# Nanobody mutations against a *Thiobacillus denitrificans* hydrogenase maturation protease

Target, hydrogenase maturation protease: MSRVRIFGIGSSSGDDQAGWLTIDALLAAGLQCDDAMVIEKLDRPGANLIPLLDNTAWVILVDAMQGSGPAGRIQRFDQKDWPRYTKGLSTHGFGVIDALSLARELGRLPSRIDLYRIEIGSANPGEQAGDDIQAAAQQLARCIAADLIATLLQA

Starting nanobody, numbered sequentially along the chain: DVQLVESGGGLVQAGGSLGLSCAASGTLSSFGAVGWYRQAPGKQREMVATSLSSSNKFYADSAKGRFTISRDNAKNTVYLQMNSLKPEDTAVYYCNYNPDFVNPDAPQYWGQGTQVTVSS

Predicted complex (target, then binder):
């Protein structure tokens, strides 16, 4: 049973690597996978995300989505904000927010869940993520690491 | 119900070393966070070292490179090895066990403290 799971959700295509790059940055900062901590890249799992939420106290999700704002913008979404996650955007298929909403209806959410989104631009296969996406991943990794420490220090 | 008892404190000269132990009266969950905190006279209690797991340990800037937290689950014991001690390290050191650190309303457990005094 893992106490904390951190999932970077994305693909190998351009800026859609944002979640994966956040995972790389967390590992480079010294966090390690062990019995209590899972830190993984997920290749857009769809509904297969739901069983990965089981038996975990705290799940942290980093997603990437094309939006109308500047590429590299980081947003955090509390559960009350989930209905607005895709607002004004054209989406296809079963995404992270669909999986989370279903997991909530099924009573399968962890005690704590944090959802981050990095807004992206280009997602072309074979291309590197842009500089602003790489910078955003580094910044978000620092924020996540700081949140872990702050949570451990609560008295 | 877990009780924590610290030991190993005392008087030591600057540059010296001390090992603190924290014995638990019950089983410490392998998923629970353990830590060492200290409080100097007239100051607020501060984190010195916290362990989420064997691989994920966090230290205050003042302790990095000098202090090492560890735990022995078979003995239900938490350790703090303190090297290169400075007068600024003088404080009462407290052991902490937080079995459900994700939930801020969940109980956590503290020892009564052990005095560490570092003379110049």

All structures and binding outcomes below were computed, and none was measured.

## Phe58→Thr

Nanobody Phe58, in CDR2, packed against Ile149 and Leu152 of the target's C-terminal helix. When Phe58→Thr was introduced into the starting sequence, predicted binding was greatly weakened. No reliable pose emerged. Threonine, small and partly polar, probably could not cover these hydrophobic side chains.

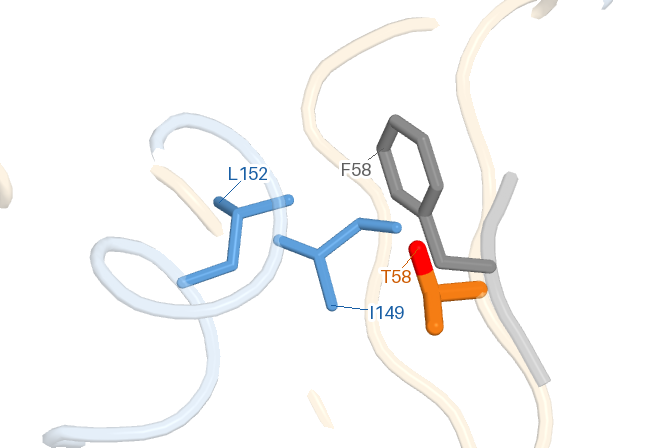
Phe58→Thr beside target Ile149 and Leu152, with the old side chain gray, the new one orange and target residues blue. Throughout, dashed lines are the polar contacts of just the one model drawn; a bond that most other predictions lack is treated as absent in the text.

## Asn56→Thr

In CDR2, Asn56 hydrogen-bonded to Asp34 and the Gln32 backbone in a target loop. The Asn56→Thr variant was predicted to lose much of its affinity. It could not be placed with confidence, perhaps because a shorter side chain with a single hydroxyl cannot reproduce both bonds.

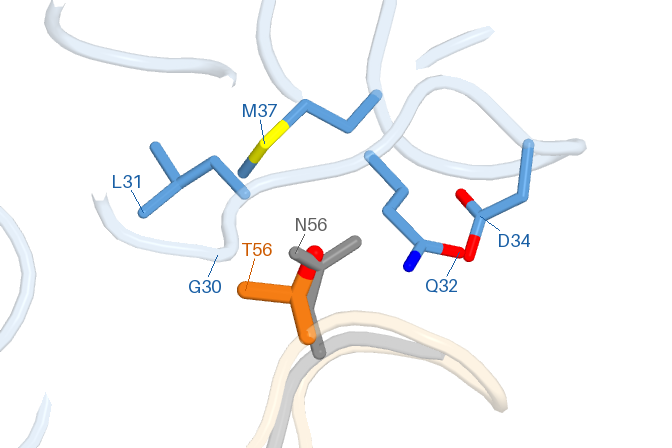
Asn56→Thr with target Gln32, Asp34 and Met37.

## Asn56→Tyr

Tyrosine next replaced the amide that bridged target Gln32 and Asp34. For the Asn56→Tyr variant, predicted affinity fell far below that of the parent sequence. Its binding mode was unresolved. Tyrosine can donate a hydrogen bond, but its ring probably holds the hydroxyl too far out.

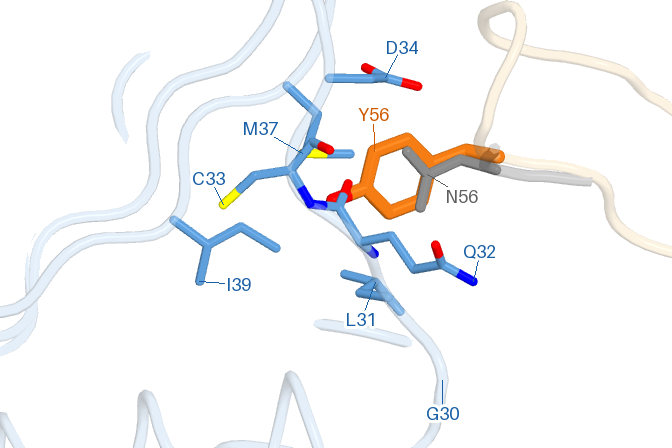
Asn56→Tyr, superimposed on the parent pose, with target Gln32, Asp34 and Met37.

## Val102→Asn

Val102, in CDR3, rested against target Ala57, Trp58 and Arg112. When Val102→Asn was introduced, computed binding was much weaker. No dependable complex was obtained. A polar amide is likely a poor partner for the methyl group, indole ring and aliphatic arginine stem available there.

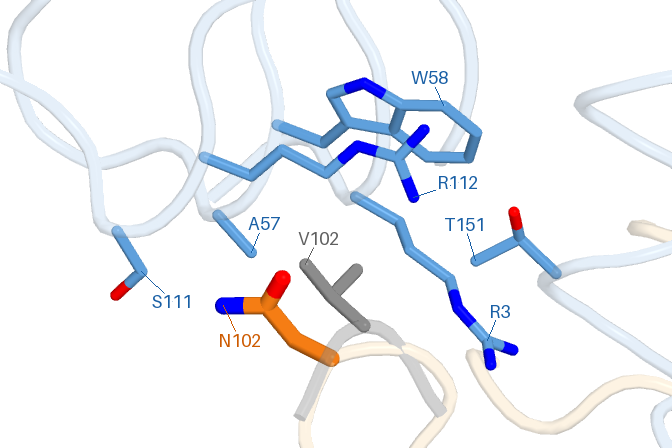
Val102→Asn with target Ala57, Trp58 and Arg112.

## Leu52→Tyr

Leu52, in CDR2, packed against target Leu152. The Leu52→Tyr variant was predicted to keep roughly the affinity of the parent sequence and was not retained. Tyrosine still touched Leu152, added packing with target Ser2, Val4, Ala36 and Met37, and hydrogen-bonded to the backbones of Ser2, Val4 and Ala36. Nanobody Asp100 and Phe101 also picked up contacts with Ser2, but Asp100 lost its salt bridge to target Arg3. These changes may have cancelled out.

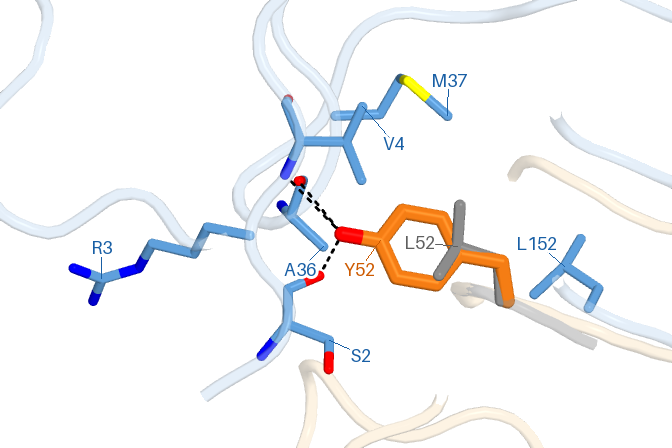
Leu52→Tyr with target Ser2, Val4, Ala36, Met37 and Leu152.

## Ser55→Arg

Ser55, in CDR2, lay against target Gln32 and Asp34 and hydrogen-bonded to Asp34 through both side chain and backbone. For the Ser55→Arg variant, predicted affinity rose, and this design became the parent sequence. Arginine kept the packing and the backbone bond, exchanging the side-chain bond to Asp34 for bonds to target Gln32 and the Cys33 backbone. Its reach and multiple donors probably engaged more of the loop. Positive charge may also suit this acidic stretch, although no salt bridge was seen.

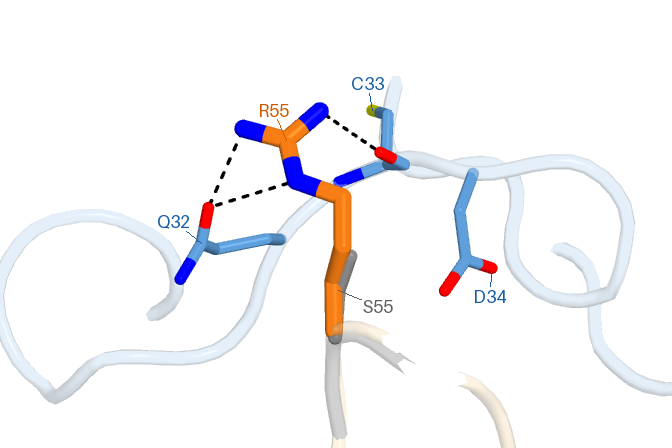
Ser55→Arg with target Gln32, Cys33 and Asp34.

## Phe101→Ser

In the new parent sequence, Phe101 of CDR3 packed between target strand residues Val4 and Trp58 and helix residues Thr151 and Leu152. When Phe101→Ser was introduced, predicted binding deteriorated sharply. The variant had no credible pose. Serine presumably left this largely hydrophobic site unfilled.

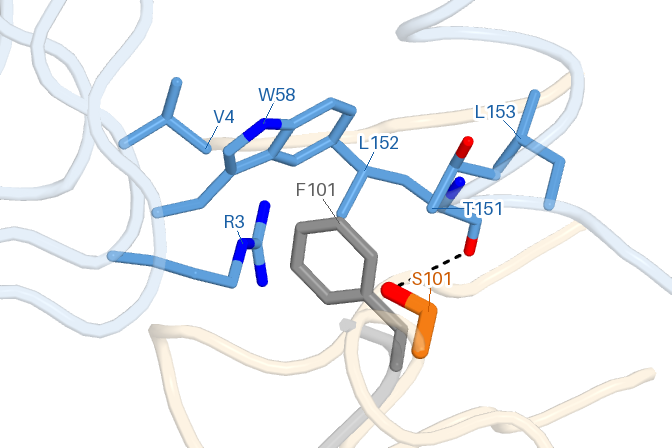
Phe101→Ser with target Val4, Trp58, Thr151 and Leu152.

## Phe101→Leu

Leucine offered an aliphatic alternative to the ring between target Val4, Trp58, Thr151 and Leu152. The Phe101→Leu variant was predicted to suffer a large loss of affinity. Its placement was also uncertain. Taken with serine, this suggested that the site needs the size or flat shape of the ring as well as hydrophobicity.

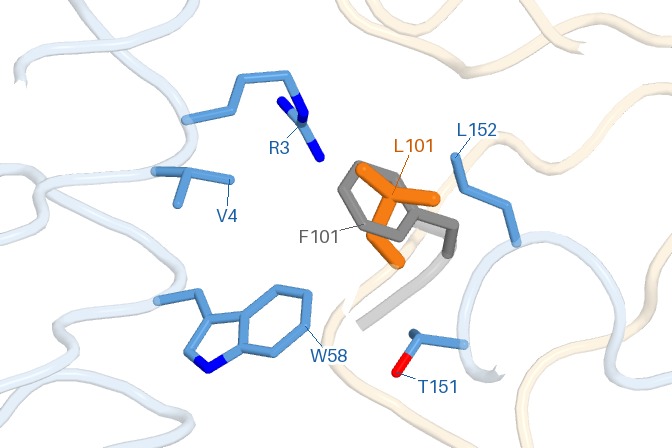
Phe101→Leu with target Val4, Trp58, Thr151 and Leu152.

## Phe58→Ile

Nanobody Phe58 now touched target Leu31 as well as Ile149 and Leu152. For the Phe58→Ile variant, computed affinity dropped steeply. No trustworthy pose was found. Isoleucine and threonine are both β-branched and smaller than phenylalanine, so both probably lacked the reach to span this patch.

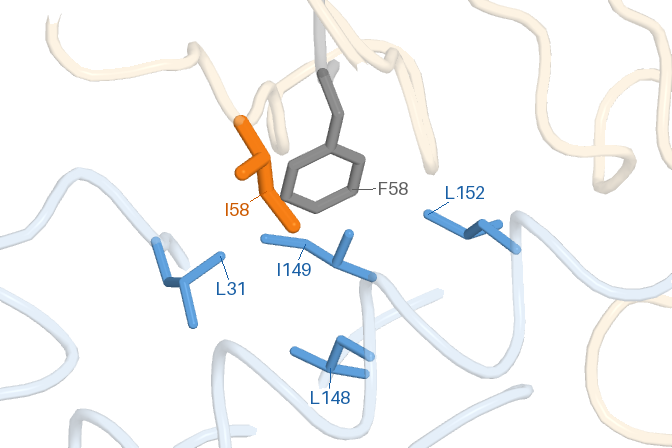
Phe58→Ile with target Leu31, Ile149 and Leu152.

## Ser53→Arg

Ser53, in CDR2, hydrogen-bonded to target Asp34. When Ser53→Arg was introduced, binding was predicted to be severely weakened. The complex could not be modelled reliably. Despite its complementary charge, arginine may have been too bulky for a position where a small hydroxyl already reached the carboxylate.

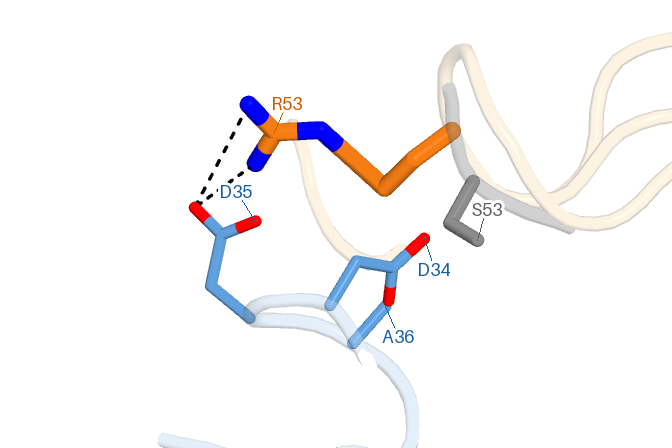
Ser53→Arg with target Asp34, Asp35 and Ala36.

## Asn56→Phe

In this parent sequence, Asn56 packed against target Met37 while still bonding to Asp34 and the Gln32 backbone. The Asn56→Phe variant was expected to lose affinity by a wide margin. It yielded no convincing pose. Phenylalanine's side chain can form neither bond, and the results with threonine and tyrosine also pointed to a need for the amide's particular geometry.

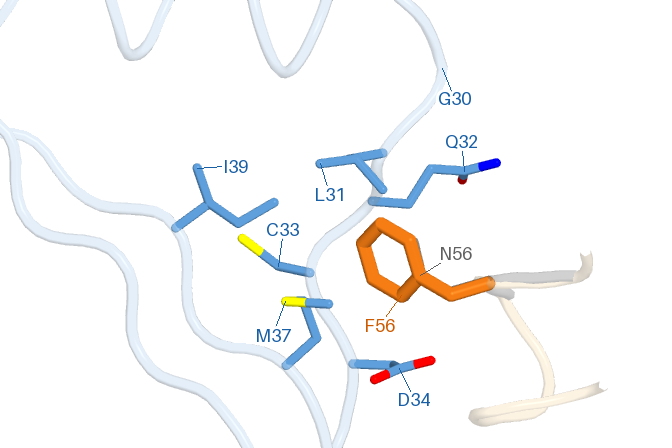
Asn56→Phe, overlaid on the parent pose, with target Gln32, Asp34 and Met37.

## Pro99→Gly

Pro99, in CDR3, only grazed target Arg3. For the Pro99→Gly variant, predicted affinity fell. The glycine backbone hydrogen-bonded to target Ser2, which nanobody Phe31 also now touched, but Phe101 lost contact with target Thr151. Proline restricts backbone rotation and may have held CDR3 in a shape that seated Phe101.

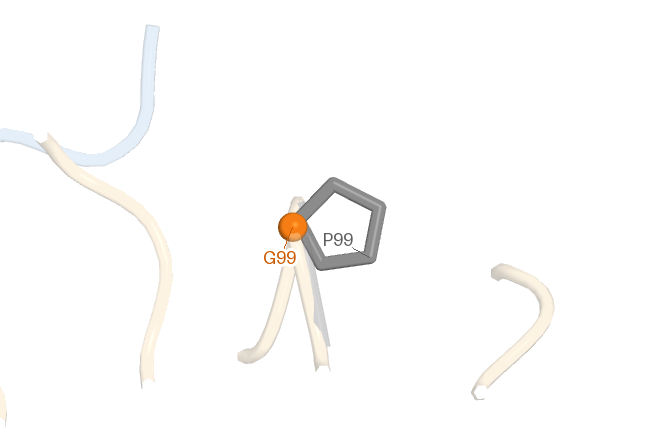
Pro99→Gly, with no target residue near enough to be drawn.

## Pro99→Ala

Alanine was then substituted for the same proline, which sat at the fringe of target Arg3. When Pro99→Ala was introduced, computed binding was weakened drastically. Alanine made no persistent target contact. Both replacements removed the ring, consistent with a role in shaping the loop, but the contacts did not establish why alanine fared worse than glycine.

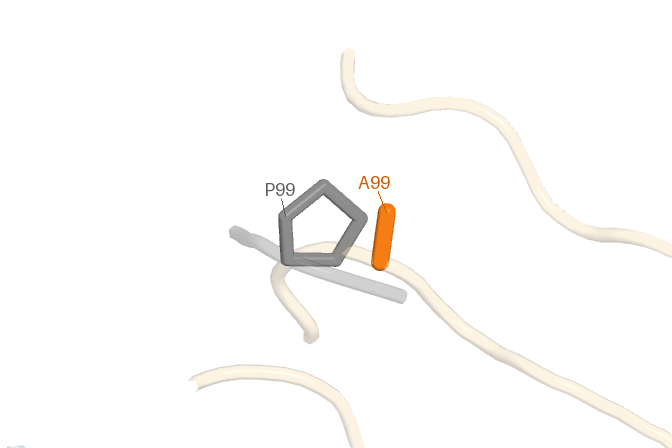
Pro99→Ala, with no target residue within drawing range.

## Pro104→His

Pro104, further along CDR3, brushed Gln154 in the target's tail. The Pro104→His variant was predicted to bind about as well as the parent sequence and was not carried forward. Histidine was equally peripheral, and nanobody Gln108 lost its hydrogen bond to the Gln154 backbone. Neither this proline nor that bond appeared essential.

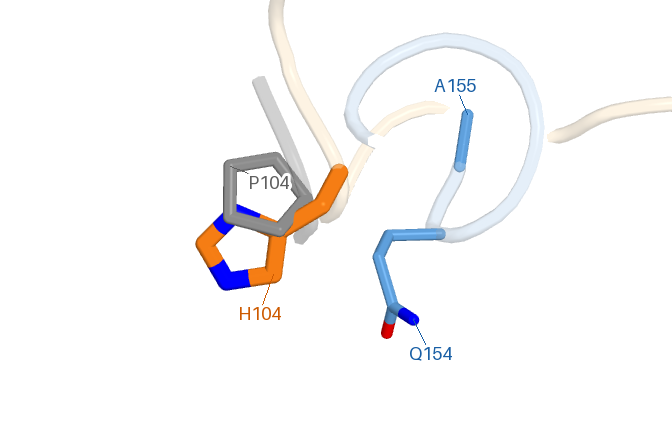
Pro104→His with target Gln154 and Ala155.

## Ala33→Val

Nanobody Ala33, in CDR1, made only marginal contact with target Leu152. For the Ala33→Val variant, predicted affinity increased, and the mutation joined Arg55 in the parent sequence. Valine packed against Leu152. Its extra methyl groups probably closed a small gap beside a leucine already surrounded by nanobody Thr50, Leu52, Phe58 and Phe101.

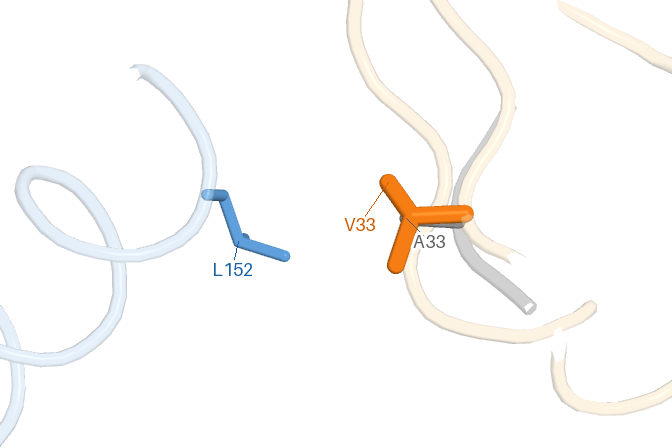
Ala33→Val with target Leu152.

## Ser54→Asn

Ser54, in CDR2, scarcely reached target Asp34. When Ser54→Asn was introduced, predicted binding was essentially unchanged, and serine was kept. Asparagine stayed at the edge of Asp34, while nanobody Phe101 regained a contact with target Val4 that this parent sequence lacked. Position 54 probably lay too far out for a modest polar exchange to matter.

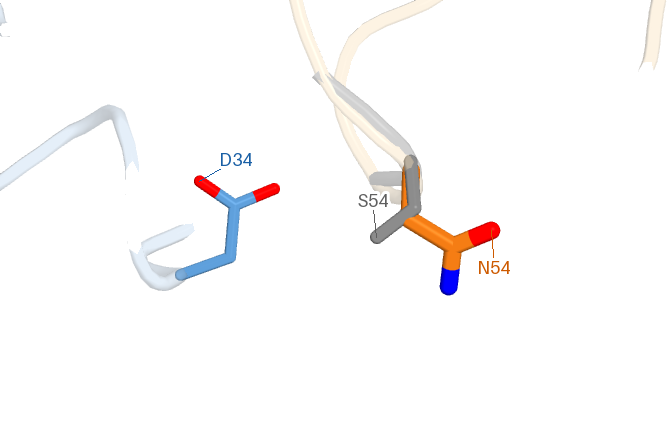
Ser54→Asn with target Asp34.

## Val102→Thr

Threonine, polar but similar in shape, replaced the valine packed against target Ala57, Trp58 and Arg112. The Val102→Thr variant was predicted to lose affinity. Of those partners, threonine kept only Trp58. Elsewhere, nanobody Phe101 gained contact with target Val4, and Asn56 lost its packing with target Met37. As with asparagine, polarity seemed unfavorable here, and the valine-like shape may explain the smaller penalty.

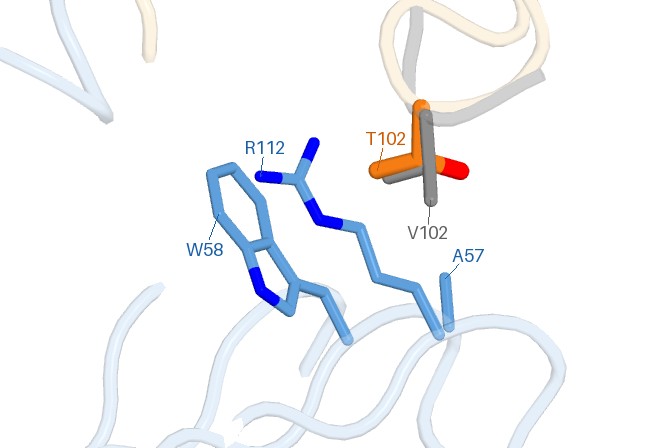
Val102→Thr with target Ala57, Trp58 and Arg112.

## Final design

The best design combined Ser55→Arg and Ala33→Val. It was predicted to bind far better than the starting nanobody, although its modelled interface was only moderately confident.

Final sequence: DVQLVESGGGLVQAGGSLGLSCAASGTLSSFGVVGWYRQAPGKQREMVATSLSSRNKFYADSAKGRFTISRDNAKNTVYLQMNSLKPEDTAVYYCNYNPDFVNPDAPQYWGQGTQVTVSS

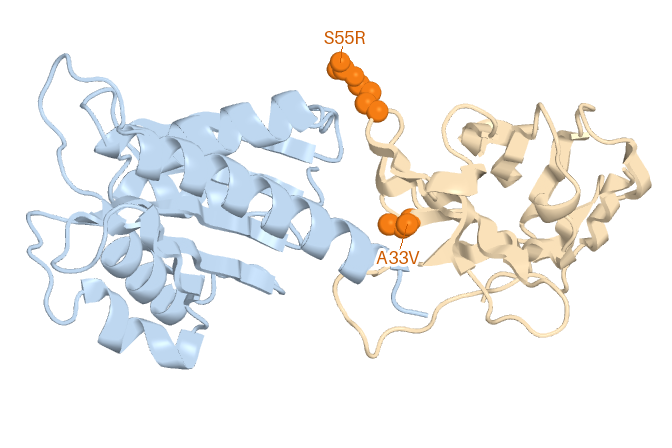
The final complex, with the target pale blue, the nanobody pale orange and the side chains of nanobody Val33 and Arg55 as orange spheres.

## What the predictions favored

The predictions favored close hydrophobic packing around target Leu152 and the neighboring helix and strands. This meant phenylalanine at nanobody positions 58 and 101 and valine at 33 and 102. Position 52 accepted leucine or tyrosine. Nanobody Tyr37 and Met47 covered target Leu153, and Phe31 lay against the target's N-terminus, but these positions were not varied.

Along the target loop from Gln32 to Asp34, the predictions favored hydrogen-bond donors of the appropriate length: a small serine at nanobody position 53, a long arginine at 55 and an asparagine amide at 56. Proline was preferred at 99, probably for loop shape, whereas peripheral positions 54 and 104 each tolerated the substitution tried.

The changes to avoid, on these predictions, were smaller side chains at 58 or 101, polar ones at 102, a bulky arginine at 53, and replacement of Asn56 or Pro99.